# Minibinder substitutions against a secreted protein

The target was a secreted protein, or possibly one domain of it: MTSAAERPLLFLDVDGPLIPFGTSPDHPQAAATGAPTPADQGNPLLERLDPGIGPRLLALGCDLVWATTWMEKANEVVAPRIGLPNLPVADWPDTAADAGPDPRGLHWKTRRLVEWAAGRPFIWVDDEISSMDRLWVAAQHPGPSLLHRVEPARGLTDADLSAITDWLDLVTPR

The starting binder had 65 residues: MSKVEKVEAEVRKKRRPPVYEAWSIALKYGLTPEEMVELLRRVFPKFSSLYLLFLDLIEEEARKQ

In silico complex, binder last:
């Protein structure tokens, strides 16, 4: 691979991967680990963020892109709390995505992310990825892709980051 | 217009508001827990990750009381 080869993109969701929620069979109850700080009172979501995850995401060597309903707020609120710089933000056009354009399981982000990638290798990290998304992307995206589902009760774990690293080692610098 | 309807209208100024924004607006209008559940059902697709996250917030805050 030449120095002109583009780095893989990593499309990053917030709710789930960075802000865990719910209960899983392996983790029947999520417990707050410390007292909430009063600095941003009344917003308990921010207490769930892992301040160390940003440097680990940067170390993957991808071009990180926000792919989240937080939009620009991910840069204003989330990024500084987890040690990320400002990232590009994937835009979502005005759509009726709440109703879903296709009930057969294609996620409302999927087509736009393939458009954003424009043939570049990419990873998509999200808690709402289905088999239909994987099949559609495999058929429509000319380059390598990894659609990596995260368990929302745990968020991004060491195992997730290891799996992403393993995939990156396979597809780059080939 | 009910409090829930006012909050819903403000939240929907964005096509896909983040959960933290919906929560902050609901607190600004002083929604009760029942009104928070009603808002949840109006704004977020049922059983989406956003729906489940907002519900998780309602439950977490209830435990602090």
């Amino acid at each position: 691979m030449t120095s002109a080869a583009e780095r893989p993109l990593l499309f990053l969701d917030v709710d789930g991967p960075l802000i865990p929620f719910g209960t899983s069979p392996d983790h029947p109850q999520a417990a707050a680990t410390g007292a909430p700080t009063p600095a941003d009172q009344g917003n308990p979501l921010l207490e769930r963020l892992d301040p160390g995850i940003g440097p680990r995401l940067l170390a993957l060597g991808c071009d990180l892109v926000w792919a989240t309903t937080w939009m620009e707020k991910a840069n204003e609120v989330v990024a500084p709390r987890i040690g990320l710089p400002n990232l590009p933000v994937a835009d979502w056009p005005d759509t009726a995505a709440d109703a879903g354009p296709d009930p057969r399981g294609l996620h409302w982000k999927t087509r736009r992310l393939v458009e954003w990638a424009a043939g570049r290798p990419f990873i998509w990290v999200d808690d709402e990825i289905s088999s239909m998304d994987r099949l559609w992307v495999a058929a429509q995206h000319p380059g390598p892709s990894l659609l990596h589902r995260v368990e929302p009760a745990r968020g991004l774990t060491d195992a997730d980051l290891s799996a992403i690293t393993d995939w990156l080692d396979l597809v780059t610098p080939r | 217009m009910s409090k829930v309807e006012k909050v819903e209208a403000e939240v929907r100024k964005k096509r896909r508001p983040p959960v933290y924004e919906a929560w902050s607006i609901a607190l600004k209008y002083g929604l009760t827990p029942e009104e928070m559940v009603e808002l949840l059902r109006r704004v977020f697709p049922k059983f989406s990750s956003l729906y489940l996250l907002f519900l998780d917030l309602i439950e977490e805050e209830a435990r602090k009381q």

The target's site combined a hydrophobic patch (Phe21, Pro44, Leu45) bordered by Arg48, loops bearing Thr69, Trp70 and Trp108, and an acidic pair, Asp127 and Glu128. The binder faced it with helices 2 and 4 and the loop preceding helix 2. However plausible, all structures and binding effects here were computed, not measured.

## The hydrophobic patch and the binder's arginine loop

Round 1 tried Val19→Trp + Glu60→Lys, and predicted binding suffered badly. Binder Val19 had rested on target Leu45, and binder Glu60 had formed a salt bridge with target Arg48. The variant could not be placed reliably. Crowding by tryptophan and repulsion between lysine and arginine were both plausible causes.

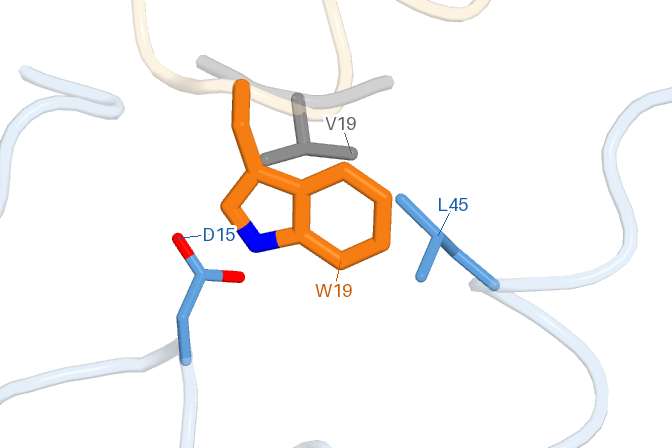
Val19→Trp near target Asp15 and Leu45, overlaid on the earlier pose, with the old side chain gray, the new orange and target residues blue. Each close-up shows one of several predicted models, with close polar atoms joined by dashes; only those that persist from model to model count as bonds in the text.

Round 2 brought Arg15→Gln + Arg16→Tyr + Leu57→Ile + Glu61→Ser; relative to the incumbent, the best design so far, modelled binding deteriorated. Binder Arg15 had paired with target Asp94, binder Arg16 had met target Ala97 and Trp108, and binder Leu57 had covered target Pro44 and Leu45. Binder Glu61 was peripheral. With no dependable pose, the cause stayed unresolved.

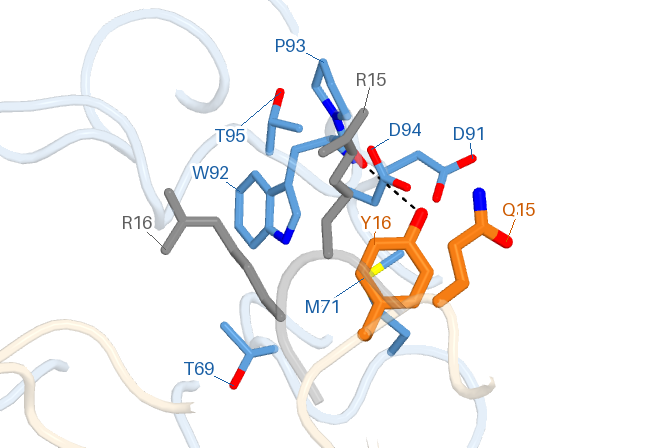
Arg15→Gln + Arg16→Tyr near target Trp92, Pro93 and Asp94.

Under Arg16→Phe + Leu52→Asp, in round 3, predicted affinity fell steeply. No convincing complex emerged. Phenylalanine could not reproduce arginine's hydrogen bond to the backbone of target Ala97, while aspartate put a charge where leucine had lain against target Phe21. Either change might have been costly.

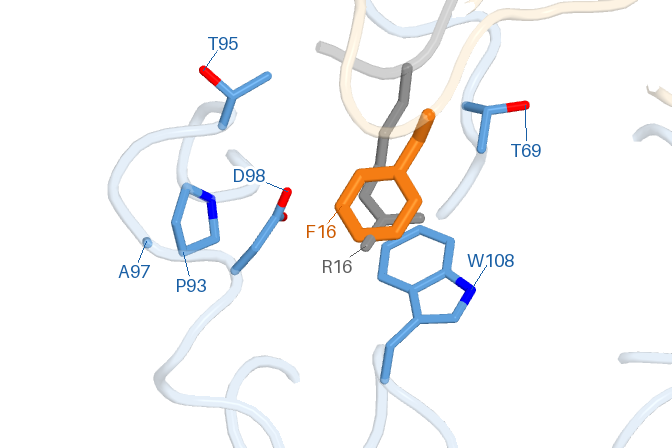
Arg16→Phe near target Ala97, Asp98 and Trp108.

With Arg16→Tyr + Ser24→Tyr + Leu52→Asp + Lys64→Arg, in round 4, computed binding suffered heavily. Binder Ser24 and Lys64 had only grazed the target, and the new pose was uncertain. The aspartate shared with round 3 suggested that target Phe21 preferred a nonpolar neighbor, although binder Arg16 was replaced both times too.

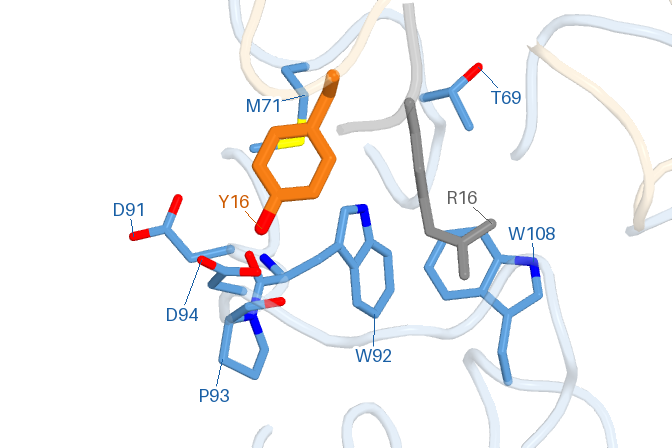
Arg16→Tyr, overlaid on the earlier pose, near target Trp92, Asp94 and Trp108.

## Target Thr69 and the surrounding loops

Round 5 introduced Lys46→Pro + Leu50→His; relative to the incumbent, predicted binding improved. Binder Leu50 had only brushed target Asp15 and Thr69, whereas histidine lay against Thr69 and hydrogen-bonded to it, apparently suiting this polar spot. Binder Ser49 lost contact with target Phe21. Binder position 46 had no lasting partner before or after, but proline may have stiffened its loop, so neither substitution earned sole credit. Both were carried forward.

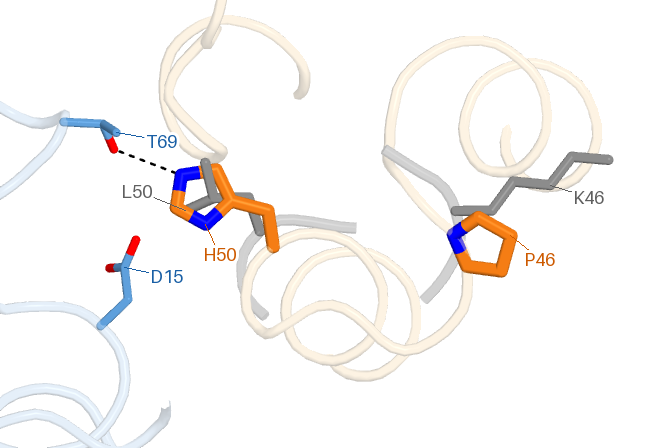
Lys46→Pro + Leu50→His, shown with target Asp15 and Thr69.

Under Arg16→Tyr + Asp56→Glu, in round 6, expected affinity dropped sharply. In the new incumbent, binder Arg16 formed a salt bridge with target Asp98, which tyrosine gave up while lying against target Trp92 and Trp108. Glutamate kept aspartate's contacts with target Phe21 and Arg48 and added a hydrogen bond to the backbone of target Gly22. Binder Trp23 also parted from target Pro44.

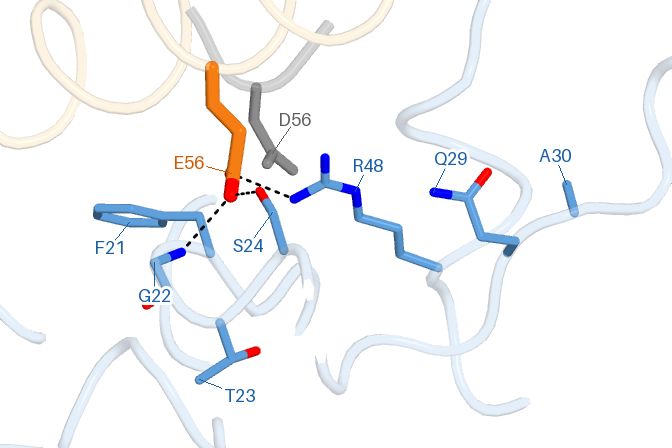
Asp56→Glu beside target Phe21, Gly22 and Arg48.

Round 7 took Arg16→Tyr alone, and predicted binding suffered severely. Tyrosine met target Met71, Trp92 and Asp94 and hydrogen-bonded to the nearby backbone, but arginine's links to target Asp98 and Trp108 vanished. Binder Tyr20 and Trp23 lost target Lys73 and Pro44, respectively. The new contacts apparently did not repay this rearrangement, and the tyrosine could have accounted for round 6 as well.

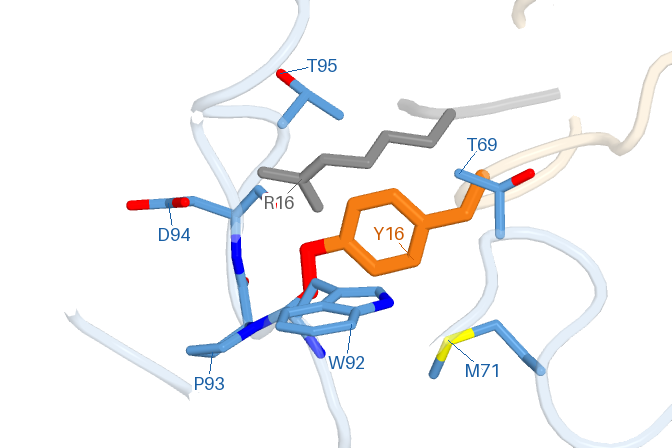
Arg16→Tyr near target Met71, Trp92 and Asp94, with the old binder overlaid on the new pose.

Round 8 tested Ser49→Asn; against the incumbent, modelled binding deteriorated greatly. Serine, in binder helix 4, had hydrogen-bonded to target Asp127 and, through its backbone, to target Glu128. Asparagine still bonded to both acids, but the backbone bond disappeared, as did the bond between binder His50 and target Thr69. Even this modest extra bulk may have displaced the helix.

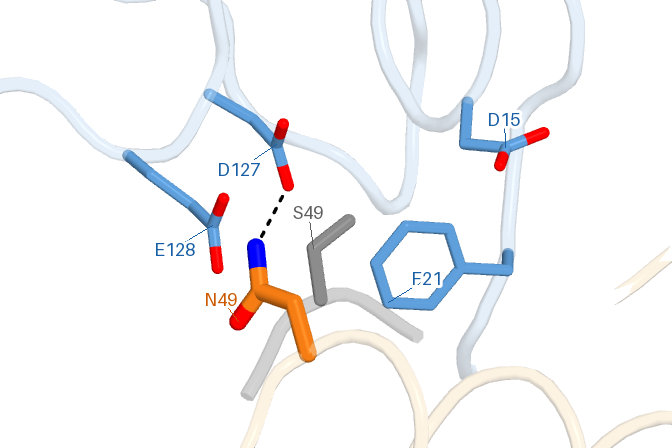
Ser49→Asn beside target Phe21, Asp127 and Glu128.

Under Ser24→Asn + Pro45→Arg, in round 9, predicted affinity moved far downward. Neither original residue had held a consistent contact. Asparagine gained a hydrogen bond to target Asn43, arginine found no partner, and binder Trp23 came away from target Pro44. These small shifts did not clearly explain so large a loss.

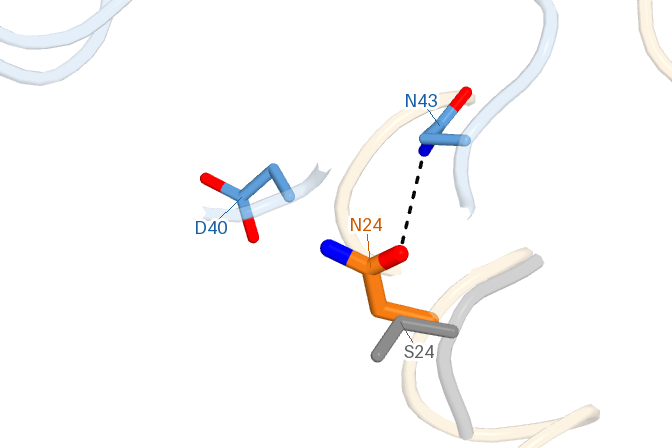
Ser24→Asn near target Asp40 and Asn43.

With Arg16→Lys + Pro18→Gln + Ser48→Asn + Leu57→Ile, in round 10, computed binding suffered badly. Binder Pro18 had rested on target Thr69, and binder Ser48 had skimmed target Glu128. Lysine preserved the charge that had paired with target Asp98, and isoleucine the nonpolar character facing target Pro44 and Leu45. Even so, no trustworthy pose emerged, leaving the cause open.

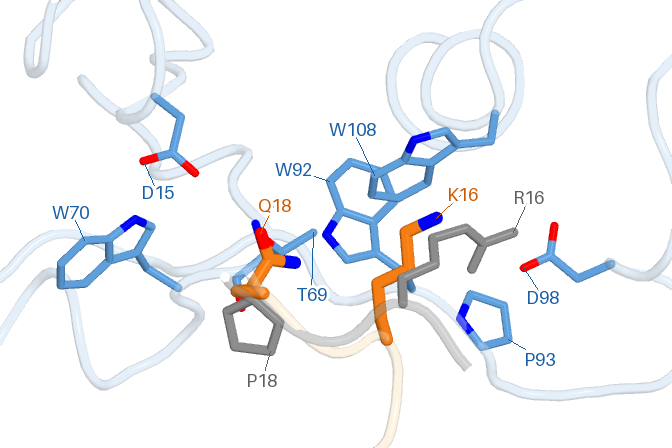
Arg16→Lys + Pro18→Gln, overlaid on the earlier pose, near target Thr69, Asp98 and Trp108.

Round 11 combined Arg16→Ser + Glu60→Gln; relative to the incumbent, predicted binding deteriorated. The short serine lost target Asp98 and Trp108, and glutamine reduced the salt bridge with target Arg48 to a neutral hydrogen bond. Weaker charge pairing probably outweighed the new contacts that binder Tyr20 made with target Asn43 and Leu46.

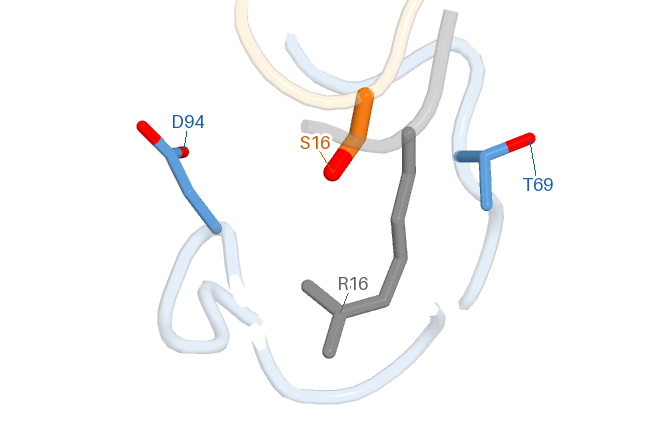
Arg16→Ser near target Thr69 and Asp94, with the old binder overlaid on the new pose.

## Target Phe21 and the acidic pair

Under Arg15→Pro + Arg16→Tyr + Leu52→Arg + Arg63→Ala, in round 12, expected affinity plunged. Binder Arg15 had hydrogen-bonded to the backbone of target Thr95, and binder Arg63 to target Gln29. The variant's placement was unclear. The tyrosine had already been costly in this incumbent, and charging the position next to target Phe21 may have added to the loss.

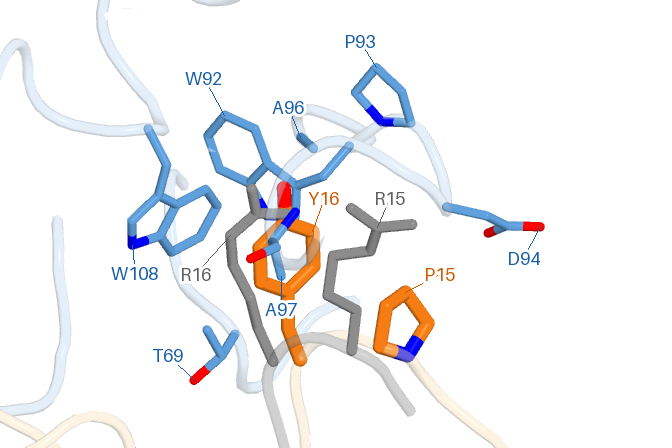
Arg15→Pro + Arg16→Tyr near target Trp92, Asp94 and Trp108.

Round 13 tried Ser49→Phe + Arg63→Leu, and predicted binding suffered heavily. The substitutions removed side chains that had hydrogen-bonded to target Asp127 and Gln29, respectively. A large nonpolar ring seemed a poor match for the target's acidic pair, though no reliable structure was available to confirm this.

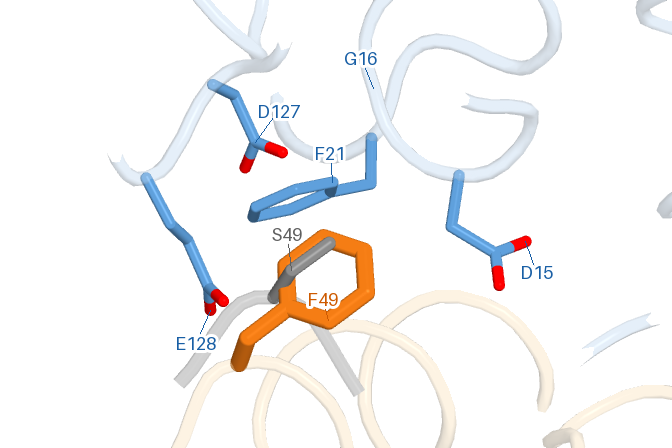
Ser49→Phe beside target Phe21, Asp127 and Glu128.

Round 14 brought Pro18→Ser + Pro45→Arg + Asp56→Glu + Arg63→Ala; against the incumbent, modelled binding improved. Serine touched target Trp70 as well as Thr69, and arginine just reached target Glu128. The longer glutamate again bonded to the backbone of target Gly22 while retaining Phe21 and Arg48. Alanine gave up the bond to target Gln29, and binder Tyr20 exchanged target Lys73 for Asn43, Leu45 and Leu46.

All four were carried forward, with their separate effects unknown. Asp56→Glu and Pro45→Arg had both appeared in losing variants, showing why a substitution could not be judged from one combination.

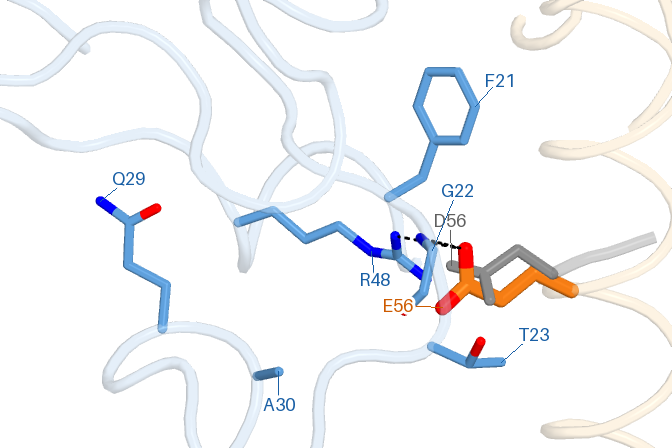
Asp56→Glu with target Phe21, Gly22 and Arg48.

Under Trp23→Met + Ser24→Tyr + Leu53→Tyr + Glu56→Leu, in round 15, predicted affinity fell steeply. Binder Trp23 had covered target Pro44, binder Ser24 had bonded to target Asn43, and binder Leu53 had nestled among target Asp15, Phe21 and Leu45. The model settled on no credible arrangement. The tyrosines may have crowded the patch, and leucine could not supply glutamate's polar bonds.

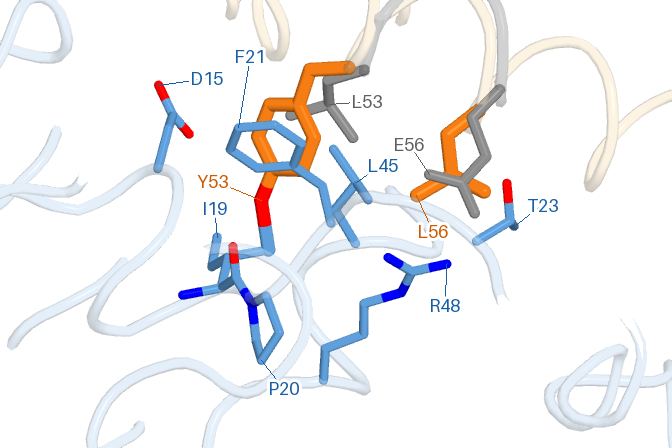
Leu53→Tyr + Glu56→Leu near target Asp15, Phe21, Leu45 and Arg48.

With Ser49→Arg + Leu53→Met, in round 16, computed binding suffered severely. Arginine formed salt bridges with target Asp13, Asp126, Asp127 and Glu128, but approached the positive target Lys109 and lacked serine's backbone bond to Glu128. Methionine kept leucine's partners, while binder Tyr20 lost target Leu45. Accommodating a bulky, charged group perhaps cost more than the bridges returned, although methionine could have contributed.

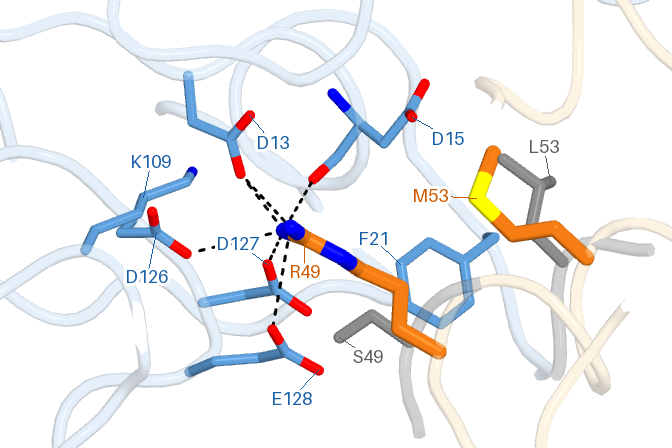
Ser49→Arg + Leu53→Met among target Asp13, Phe21, Lys109, Asp126, Asp127 and Glu128.

## The periphery and the arginine loop

Round 17 tested Leu55→Arg; relative to the incumbent, predicted binding improved. Neither side chain at this helix 4 position engaged the target consistently, so contacts did not explain the gain. Arginine may have been better suited to solvent, or to the target's overall negative charge. The substitution was carried forward.

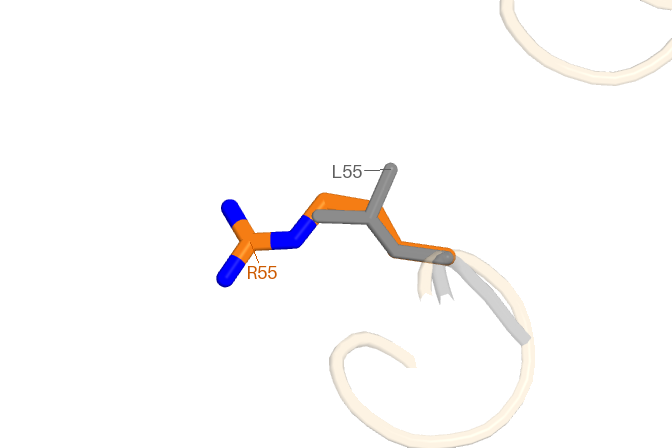
Leu55→Arg, with no target residue near enough to draw.

Under Arg15→Ala, in round 18, expected affinity hardly moved. Arginine had lain against target Asp94 and hydrogen-bonded to its backbone, whereas alanine scarcely reached it. That loop contact therefore seemed to contribute little. The incumbent was retained.

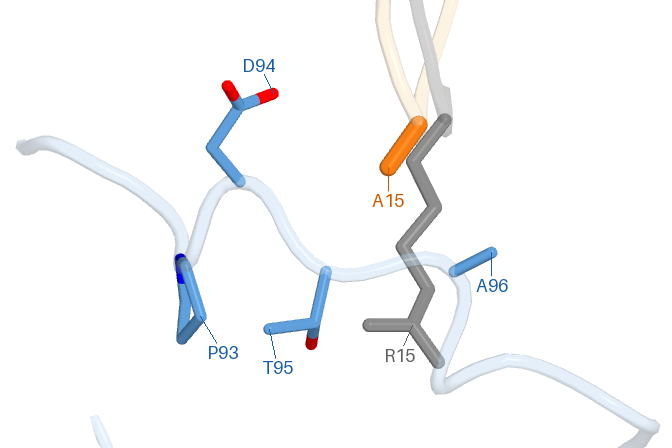
Arg15→Ala near target Pro93, Asp94 and Thr95.

With Met1→Pro + Arg16→Tyr, in round 19, predicted binding was essentially unaffected. Binder position 1 had no lasting contact in either form. Binder Arg16 by then only rested on target Trp108, a contact tyrosine preserved while adding target Trp92. Unlike in round 7, there was no salt bridge to lose, which may have explained the tolerance, though an effect of the proline was not excluded. Neither substitution was kept.

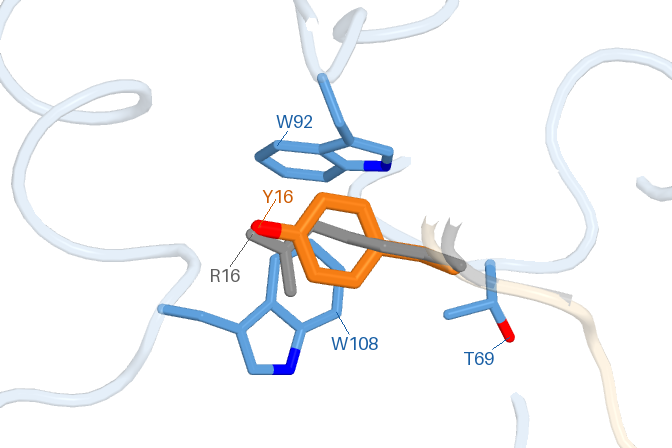
Arg16→Tyr near target Thr69, Trp92 and Trp108.

## The whole interface

The best design overall came from round 17: MSKVEKVEAEVRKKRRPSVYEAWSIALKYGLTPEEMVELLRRVFRPFSSHYLLFRELIEEEAAKQ

It carried Pro18→Ser + Pro45→Arg + Lys46→Pro + Leu50→His + Leu55→Arg + Asp56→Glu + Arg63→Ala. Its predicted binding was far better than that of the starting design, and its interface was modelled with confidence.

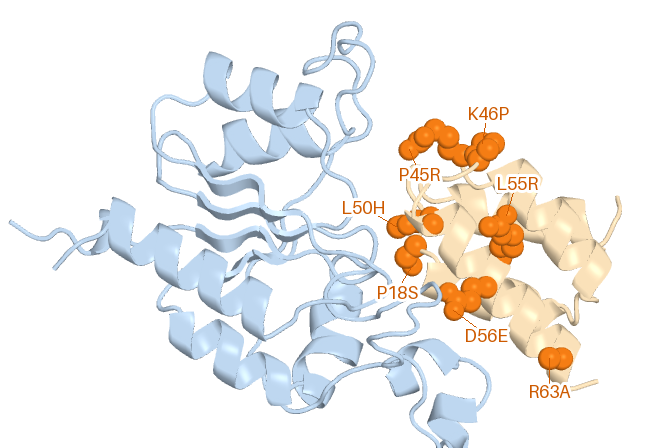
The final complex, with the target pale blue, the binder pale orange and side chains that differ from the start as orange spheres.

The predictions favored nonpolar cover for the target's Phe21, Pro44 and Leu45, supplied by binder Tyr20, Trp23, Leu52, Leu53 and Leu57. Around that center they favored matched polar groups: binder Glu56 and Glu60 against target Arg48, binder His50 at target Thr69, and the small binder Ser49 at target Asp127 and Glu128. In the final model, binder Arg45 also formed a salt bridge with target Glu128, binder Ser18 met target Thr69 and Trp70, and binder Ser24 bonded to target Asn43.

On the binder, the predictions disfavored larger side chains at position 49, charge at 52, loss of the acids at 56 and 60, and bulky aromatics at 19, 24 and 53, although most of that evidence came from combined substitutions. Arginine was the safer choice at binder position 16, particularly where it paired with target Asp98. Added contacts alone were a poor guide to predicted affinity, since several variants gained them locally while losing others across the interface.